# An antibody Fv against a rhodanese domain

Target, a rhodanese domain-containing protein from Neocallimastigaceae (possibly one domain of it): MGNLISGISNDDRISCEEYNEILKSNKPHVLIDVRPKGAFQAGALENAINIPKADLVDNVERIQDLLKKKAEEVNENEVPLYLICRSGITSSLSIPILKKQGIISKDVKGGLLEWKSKINPQFPI

Starting Fv: VH: EVKLQESGPSLVKPSQTLSLTCSVTGDSVTSGAWSWIRQFPGNRLEYMGFVYHDGETYYNPSLKSRISITRDTSKNQYYLDLNSVTTEDTAVYYCANRRSDYWGQGTTVTVSS VL: DIELTQSPATLSVTPGNSVSISCRASQSLLRINGLSQLFWYQQKSHESPRLLIKYASTLESGIPSRFSGSGSGTDFTLSINSVETEDLAVYFCQQSVDINRTFGGGTKLEIK

Structure prediction before any mutation:
């Protein structure tokens, strides 16, 4: 029996395959990489913005502004926010942190490790 | 305990650049977010901008062509540069953390010829 | 910009009486978590501002319980029950629902 992290459901997470389809379809969104700065600098998805989990609360208004500007670029009322980390643990823990601040997000299940395994074997991680 | 302290000149001539330093102790400028706020004669307060953990900035649109906020992580300081000042930039300048529960004591800057 | 309109601009009160200060926002400050991003500050003469109230109604640690905040969305009130002489100050509301944070114009509380 697995001990699930409180407040996380399957609706809060997307697979690497689903996220790859979002990229291939050029669907508008914001991607935040919640890893520490050093891990991000060593290799990250091109479209990701680095905001470590520990800094998320201090960046809430910035995150909302990024979402607003992306939505305005594509003439939509809103765009989704996706989170990613190395293995999916830190990003899953970040979902309820942002929700407590009034920001809805989903994470990429399995993180960059699964991204390298299933999507891009050349990914530098 | 987090402490912030402003330093810099108290008198600046019109058209010059106002440069201020905020020294931070008890926390790191590489974590969280850090702001400059000014208070005009007559009490009006204005957020000028922020610098974030990654060095990215946000500037008040009213100032964006004139303002620069930077930091020196080795000194644990962050800075305000405000270009092309006029007498309307006369104010008390505060540094504060993003939550604005820690403020410096403020430094008065007068812009006068 | 989100405008915050405070009223009155000046209040005069006898110690022991209660006062209310109004802050009205030009648009909703409410996030989907049900919290209004409205904050109250006190500034005494020759001091920097001091945070009093978070999220419209949550008292900051160390602030006397005679201070309270109420309201949601666009209309907010700071209340001071049984005003003391040390409460002589200017009071500001401030919003952070937008990255371009703004302050109200301030309300000066004078003690008779």
């Amino acid at each position: 029996m697995g001990n699930l992290i409180s407040g996380i459901s399957n609706d809060d997470r997307i697979s690497c395959e689903e996220y790859n389809e979002i990229l291939k379809s050029n669907k508008p969104h914001v991607l935040i990489d919640v890893r520490p700065k050093g891990a991000f600098q060593a290799g990250a998805l091109e479209n990701a913005i680095n905001i470590p989990k520990a800094d998320l609360v201090d960046n809430v208004e910035r995150i909302q502004d990024l979402l607003k500007k992306k939505a305005e670029e594509v003439n939509e009322n809103e765009v989704p926010l996706y989170l990613i980390c190395r293995s999916g643990i830190t990003s899953s823990l970040s979902i309820p942190i942002l929700k407590k601040q009034g920001i809805i997000s989903k994470d990429v299940k399995g993180g960059l490790l699964e991204w390298k395994s299933k999507i891009n074997p050349q990914f530098p991680i | 305990e987090v402490k912030l302290q402003e330093s810099g000149p108290s008198l600046v001539k019109p058209s010059q650049t106002l440069s201020l330093t905020c020294s931070v102790t008890g926390d790191s400028v590489t974590s969280g977010a850090w702001s400059w706020i000014r208070q005009f004669p007559g009490n009006r307060l204005e957020y000028m901008g922020f610098v974030y953990h990654d060095g990215e900035t946000y500037y008040n649109p009213s100032l964006k062509s004139r303002i620069s906020i930077t930091r020196d992580t080795s000194k644990n300081q962050y800075y305000l540069d405000l270009n092309s000042v006029t007498t309307e930039d006369t104010a008390v300048y505060y540094c504060a953390n993003r939550r604005s529960d820690y403020w410096g004591q403020g430094t008065t800057v007068t812009v006068s010829s | 910009d989100i405008e915050l309109t405070q009223s009155p601009a000046t209040l005069s009160v006898t110690p022991g009486n209660s006062v209310s200060i109004s802050c009205r926002a030009s648009q909703s400050l409410l996030r989907i978590n049900g919290l209004s991003q409205l904050f109250w500050y006190q500034q005494k003469s020759h001091e920097s501002p001091r945070l009093l109230i978070k999220y419209a109604s949550t008292l900051e640690s160390g602030i006397p319980s005679r201070f309270s905040g109420s309201g949601s969305g666009t209309d907010f009130t700071l209340s001071i029950n049984s005003v003391e002489t040390e409460d002589l100050a200017v009071y500001f509301c401030q919003q952070s629902v937008d990255i371009n944070r703004t302050f109200g114009g301030g309300t000066k509380l004078e003690i008779k």

The site is a largely helical surface bearing the acidic D55, D58, E61 and D65 and the basic R62, together with a neighbouring stretch from K99 to I104. At the start, CDR-H2 lies against I51, P52, D55, N59 and R62. CDR-H3 and CDR-L3 meet around E61, and CDR-L1 reaches Q64, K100, G102 and I104.

Binder residues carry the label VH or VL, and unlabelled residues belong to the target. Numbering is sequential along each chain. Every structure and binding outcome here is computed, and none is measured. Each design is built from, and compared with, the best one so far, called the current lead.

## CDR-H1 and CDR-L3 along the acidic surface

The first design changes the binder by VH S31V and VH A33I. What follows for predicted binding is severe impairment. The original serine and alanine only graze D55 and D58, respectively, and the variant cannot be placed reliably on the target. Branched hydrophobic groups may be poor neighbours for these carboxylates.

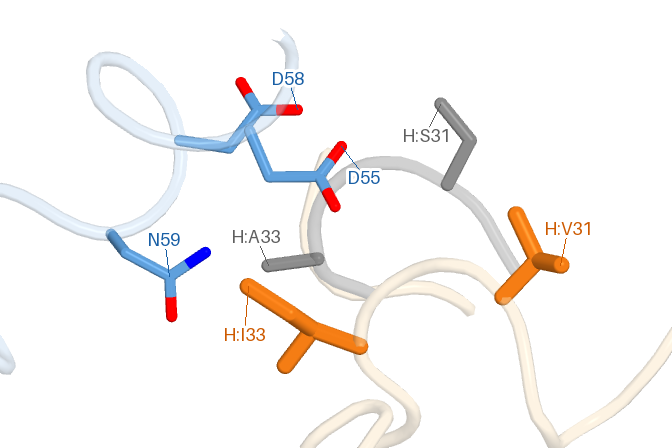
VH A33I and VH S31V near D55, D58 and N59, with old side chains gray, new ones orange and target residues blue. Dashes in these pictures mark polar contacts in a single prediction; a bond that most other predictions lack is treated as absent in the text.

The VH A33N, VL S96E variant is expected to lose much of its affinity. VH A33 lies at the edge of D58 and VL S96 at the edge of E61, and no dependable complex emerges once they change. A glutamate beside E61 could be repelled, although the larger residue at VH 33 may also matter.

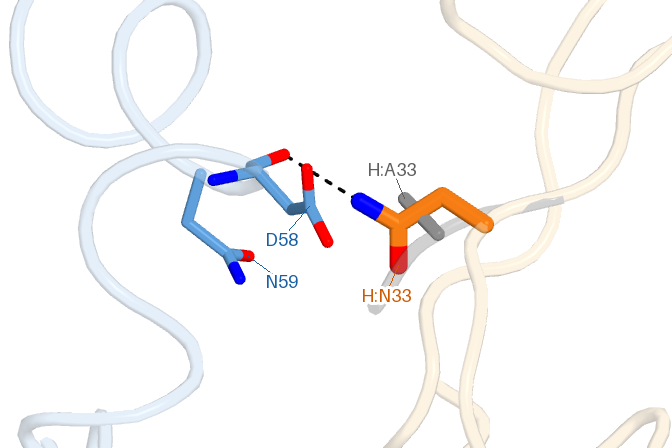
VH A33N beside D58 and N59.

It would seem that VH A33N, VH Y52N and VL I99L together leave predicted affinity far lower. In the lead, VH Y52 rests against N59 and R62, and VL I99 against E61, R62 and D65. The variant's position is uncertain, but removing the ring and rebranching the isoleucine could disturb packing around R62, on top of any effect at VH 33.

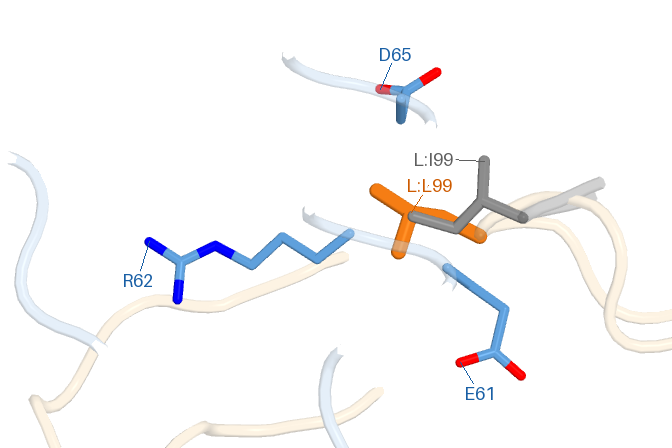
VL I99L beside E61, R62 and D65.

## The light chain and the segment around Q101

Under VL N33V and VL Y55Q, modelled binding is essentially unaffected. Valine gives up the asparagine's hydrogen bond to the K100 backbone and its packing against G102, and VL I32 slips off I104. Glutamine skims Q101 much as tyrosine does. These contacts appear dispensable here, and the starting design remains the lead.

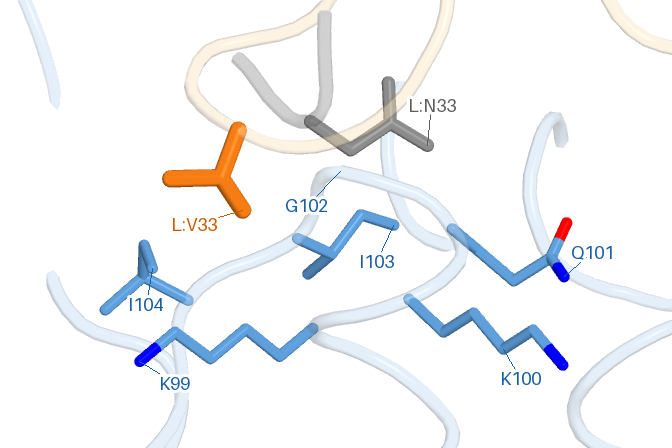
VL N33V beside the target segment from K99 to I104.

## CDR-H2 and the light loops around R62

Next come VH H53D and VL I99F, and the predicted consequence is a large impairment. The histidine lies against I51, P52 and D55, so aspartate would bring a negative charge close to D55. Phenylalanine may also be too bulky for the isoleucine's place by R62. Without a trustworthy model of the complex, both explanations are conjecture.

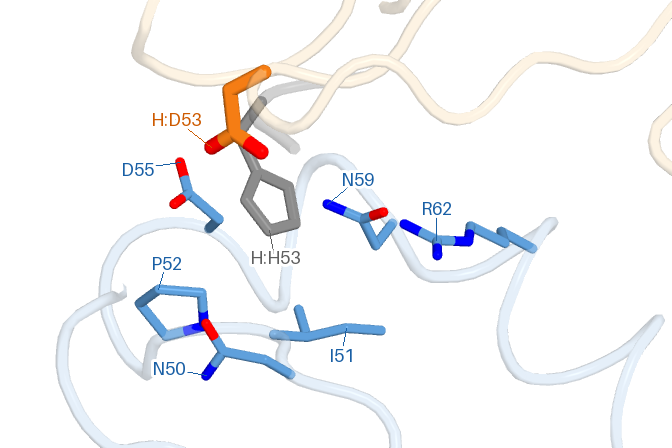
VH H53D, laid onto the earlier design's pose, near P52, D55, N59 and R62.

The VH E56Q, VL S96N variant is predicted to lose affinity heavily, with no clear binding arrangement. VH E56 packs against R62, and glutamine removes a charge that complements that arginine. VL S96, meanwhile, has now been enlarged in two poor designs, one with a neutral replacement, so crowding near E61 is also plausible.

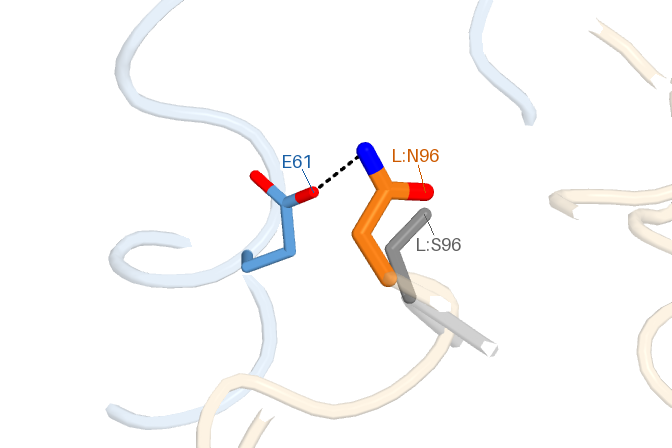
VL S96N beside E61.

VL R31H with VL I99A would seem to leave computed affinity much lower. The arginine hydrogen-bonds to Q64 and lies against G102, a span histidine may be too short to cover. Alanine removes most of the side chain that meets E61, R62 and D65. The variant finds no settled placement, and either loss could be responsible.

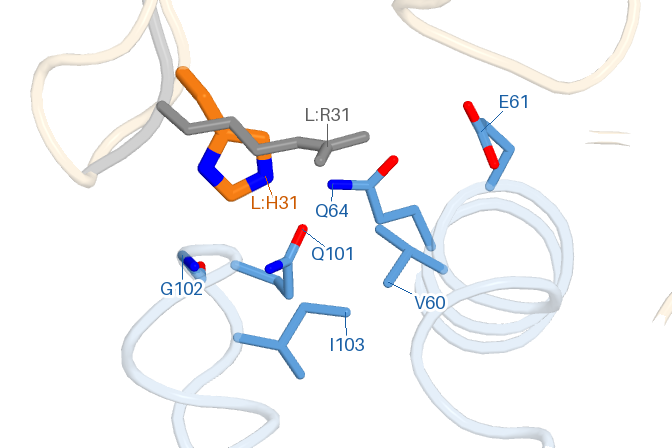
VL R31H near E61, Q64 and G102.

Under VH H53N, VH E56D and VL I32L, predicted binding is better. Asparagine gives up the histidine's packing on I51 and P52, stays against D55 and adds a hydrogen bond to N59. The shorter VH D56 keeps its contact with R62 and now forms a salt bridge to it. VL L32 only brushes G102 and I104, where isoleucine packs, and VH Y52 leaves N59.

The new polar bonds plausibly outweigh the lost packing, though no substitution is tested alone. All three pass into the current lead.

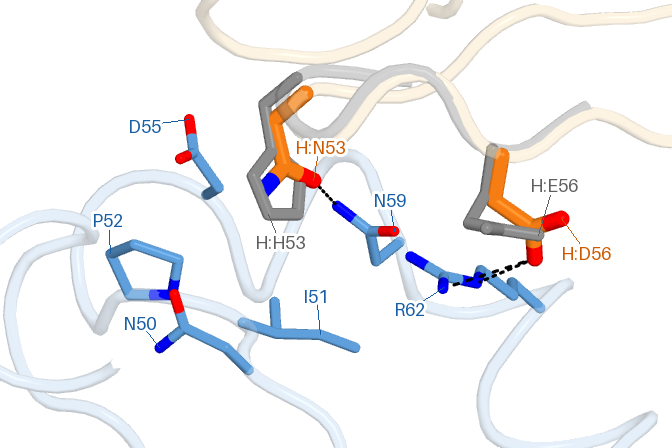
VH H53N and VH E56D near D55, N59 and R62.

## CDR-H3 at D58 and E61

The binder is now changed by VH R98Y and VL D98E. What follows, by prediction, is impairment. VH R98 packs against D58, hydrogen-bonds to the V57 backbone and forms a salt bridge with E61. Tyrosine lies against D58 and E61 and hydrogen-bonds to the latter, but loses the charge pairing and the backbone bond. VL E98, like the aspartate, is only marginally in contact with E61 and K68. A new hydrogen bond from VH S31 to D55 and a salt bridge from VH R99 to D58 apparently do not compensate.

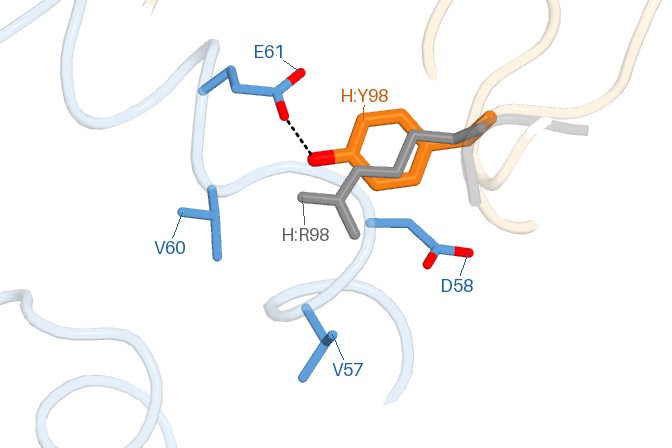
VH R98Y near V57, D58, V60 and E61.

The VH R98G, VH D101A variant is expected to gain a great deal of affinity. Glycine abandons all the arginine's contacts, and VH 101 makes no lasting contact before or after. VH R99 again forms a salt bridge with D58.

That bridge also appears in the tyrosine variant, so the contacts alone do not explain the gain. Glycine may give the loop room that tyrosine denies it, or removing VH D101 may help near an acidic surface. Both substitutions are carried forward.

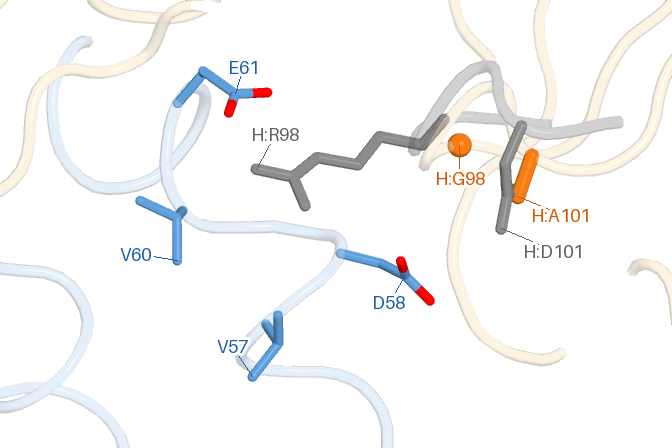
VH R98G and VH D101A, with target V57, D58, V60 and E61.

## Polar contacts across both chains

It would seem that VH N53A and VL N33H leave modelled affinity far lower, and the complex is no longer well defined. In the current lead, VH N53 hydrogen-bonds to N59 and the N50 backbone, which alanine's side chain cannot do. VL N33 bonds to the K100 backbone, but valine was tolerated there earlier. Suspicion therefore leans toward VH 53, although histidine could bring its own problem.

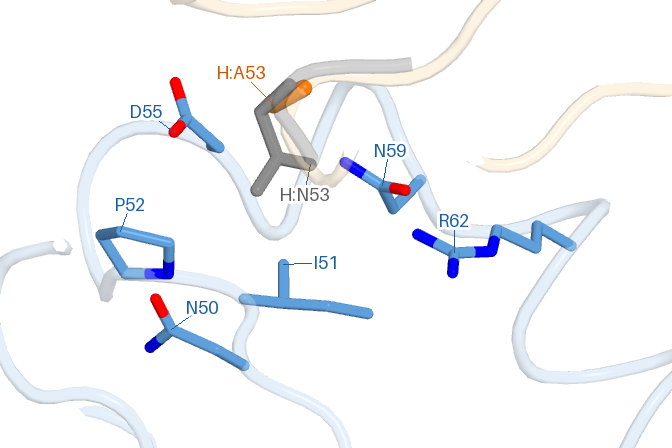
VH N53A, laid onto the earlier design's pose, near N50, D55 and N59.

Under VL Y55A and VL R101H, predicted binding is about the same. Alanine loses the hydrogen bond that tyrosine now makes to Q101, and histidine retains only a faint contact with E61 in place of a salt bridge. VH R99 picks up a bridge to E61, which may offset the loss. The lead is unchanged.

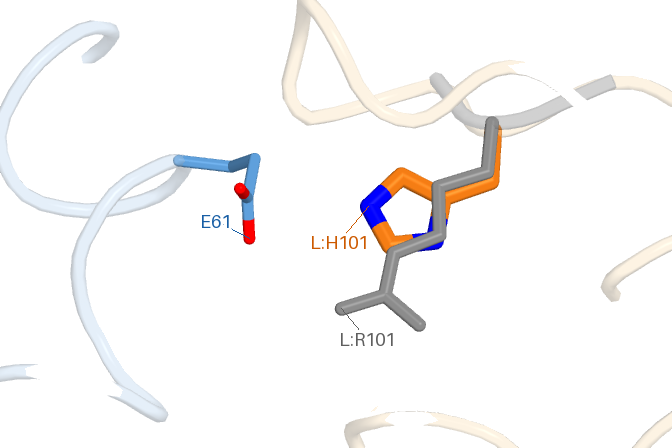
VL R101H beside E61.

VH S31K and VH A33R are introduced together, and a severe impairment is predicted. Positive charges look attractive in place of small residues that graze D55 and D58, yet no reliable complex results. Limited space may outweigh charge complementarity here.

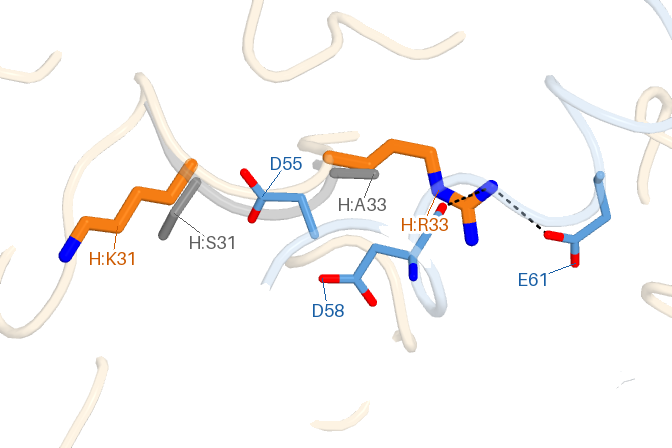
VH A33R and VH S31K near D55, D58 and E61.

The VH R99K, VL N33R variant is predicted to gain affinity. Lysine keeps the salt bridge to D58, without the arginine's packing. VL R33 loses the asparagine's bond to K100 and its packing, and only skims K99 through G102. Its neighbours, however, engage: VL R31 packs against I103, VL L35 makes a backbone-to-backbone hydrogen bond with K100, and VL Q37 bonds to Q101. The benefit may thus come from a reseating of CDR-L1. The pair joins the current lead.

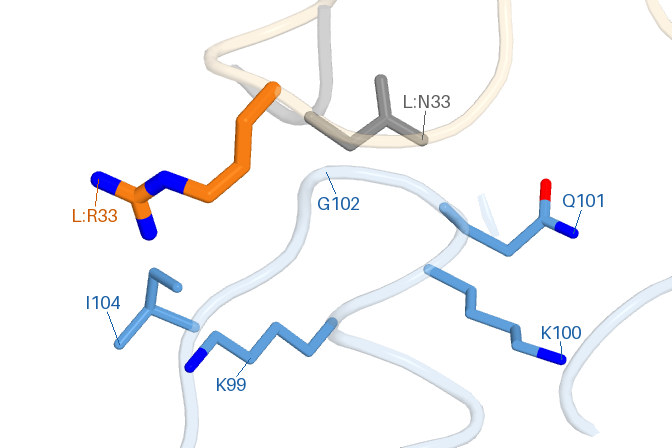
VL N33R near K99, K100, Q101, G102 and I104.

VH A33K, VH D54E and VL V97L would seem to leave predicted affinity far lower, with the binder's placement unresolved. VH D54 forms a salt bridge with R62 that a longer side chain could misalign, while VL V97 has only a glancing contact with Q64. VH A33, beside D58, is enlarged once more, as it has been in several poor designs, though never in isolation.

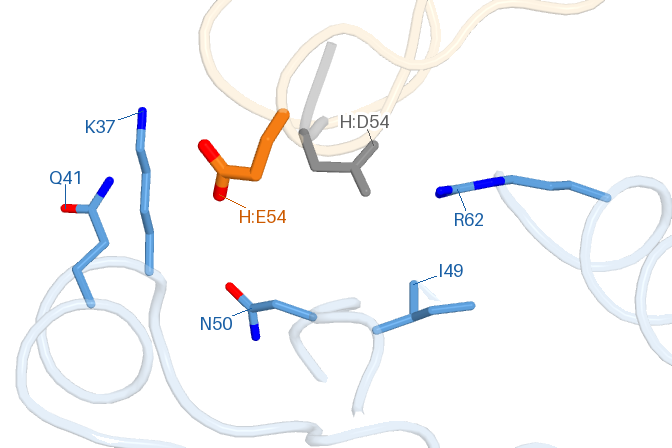
VH D54E, laid onto the earlier design's pose, near K37, N50 and R62.

## The interface as a whole

The best design carries VH H53N, E56D, R98G, R99K and D101A, with VL I32L and N33R. Its predicted binding is far better than that of the starting Fv, and its interface is modelled with confidence.

Its sequence: VH: EVKLQESGPSLVKPSQTLSLTCSVTGDSVTSGAWSWIRQFPGNRLEYMGFVYNDGDTYYNPSLKSRISITRDTSKNQYYLDLNSVTTEDTAVYYCANGKSAYWGQGTTVTVSS VL: DIELTQSPATLSVTPGNSVSISCRASQSLLRLRGLSQLFWYQQKSHESPRLLIKYASTLESGIPSRFSGSGSGTDFTLSINSVETEDLAVYFCQQSVDINRTFGGGTKLEIK

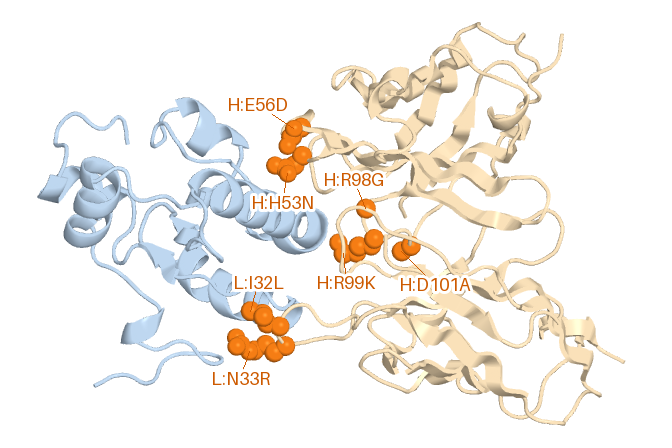
The whole final complex, with the target pale blue, the binder pale orange and side chains that differ from the start as orange spheres.

The predictions favor short acidic side chains at VH 54 and VH 56 to pair with R62, with VH Y52 packed alongside. They favor a neutral hydrogen-bonding amide at VH 53, reaching N50 and N59, and a positive residue at VH 99 for D58. Glycine at VH 98 and alanine at VH 101 are favored as a pair, while the VH G32 backbone bonds to D55.

On the light chain, the favored arrangement keeps isoleucine at VL 99 against E61, R62 and D65, and a long arginine at VL 31 spanning E61, Q64 and the segment from Q101 to I103. VL L35 and VL Q37 hydrogen-bond to K100 and Q101. VL 55 and VL 101 appear more forgiving.

The predictions argue against larger residues at VH 31, VH 33 and VL 96, against aspartate or alanine at VH 53, and against replacing VL I99. Because every design changes more than one residue, these preferences are inferred from combinations.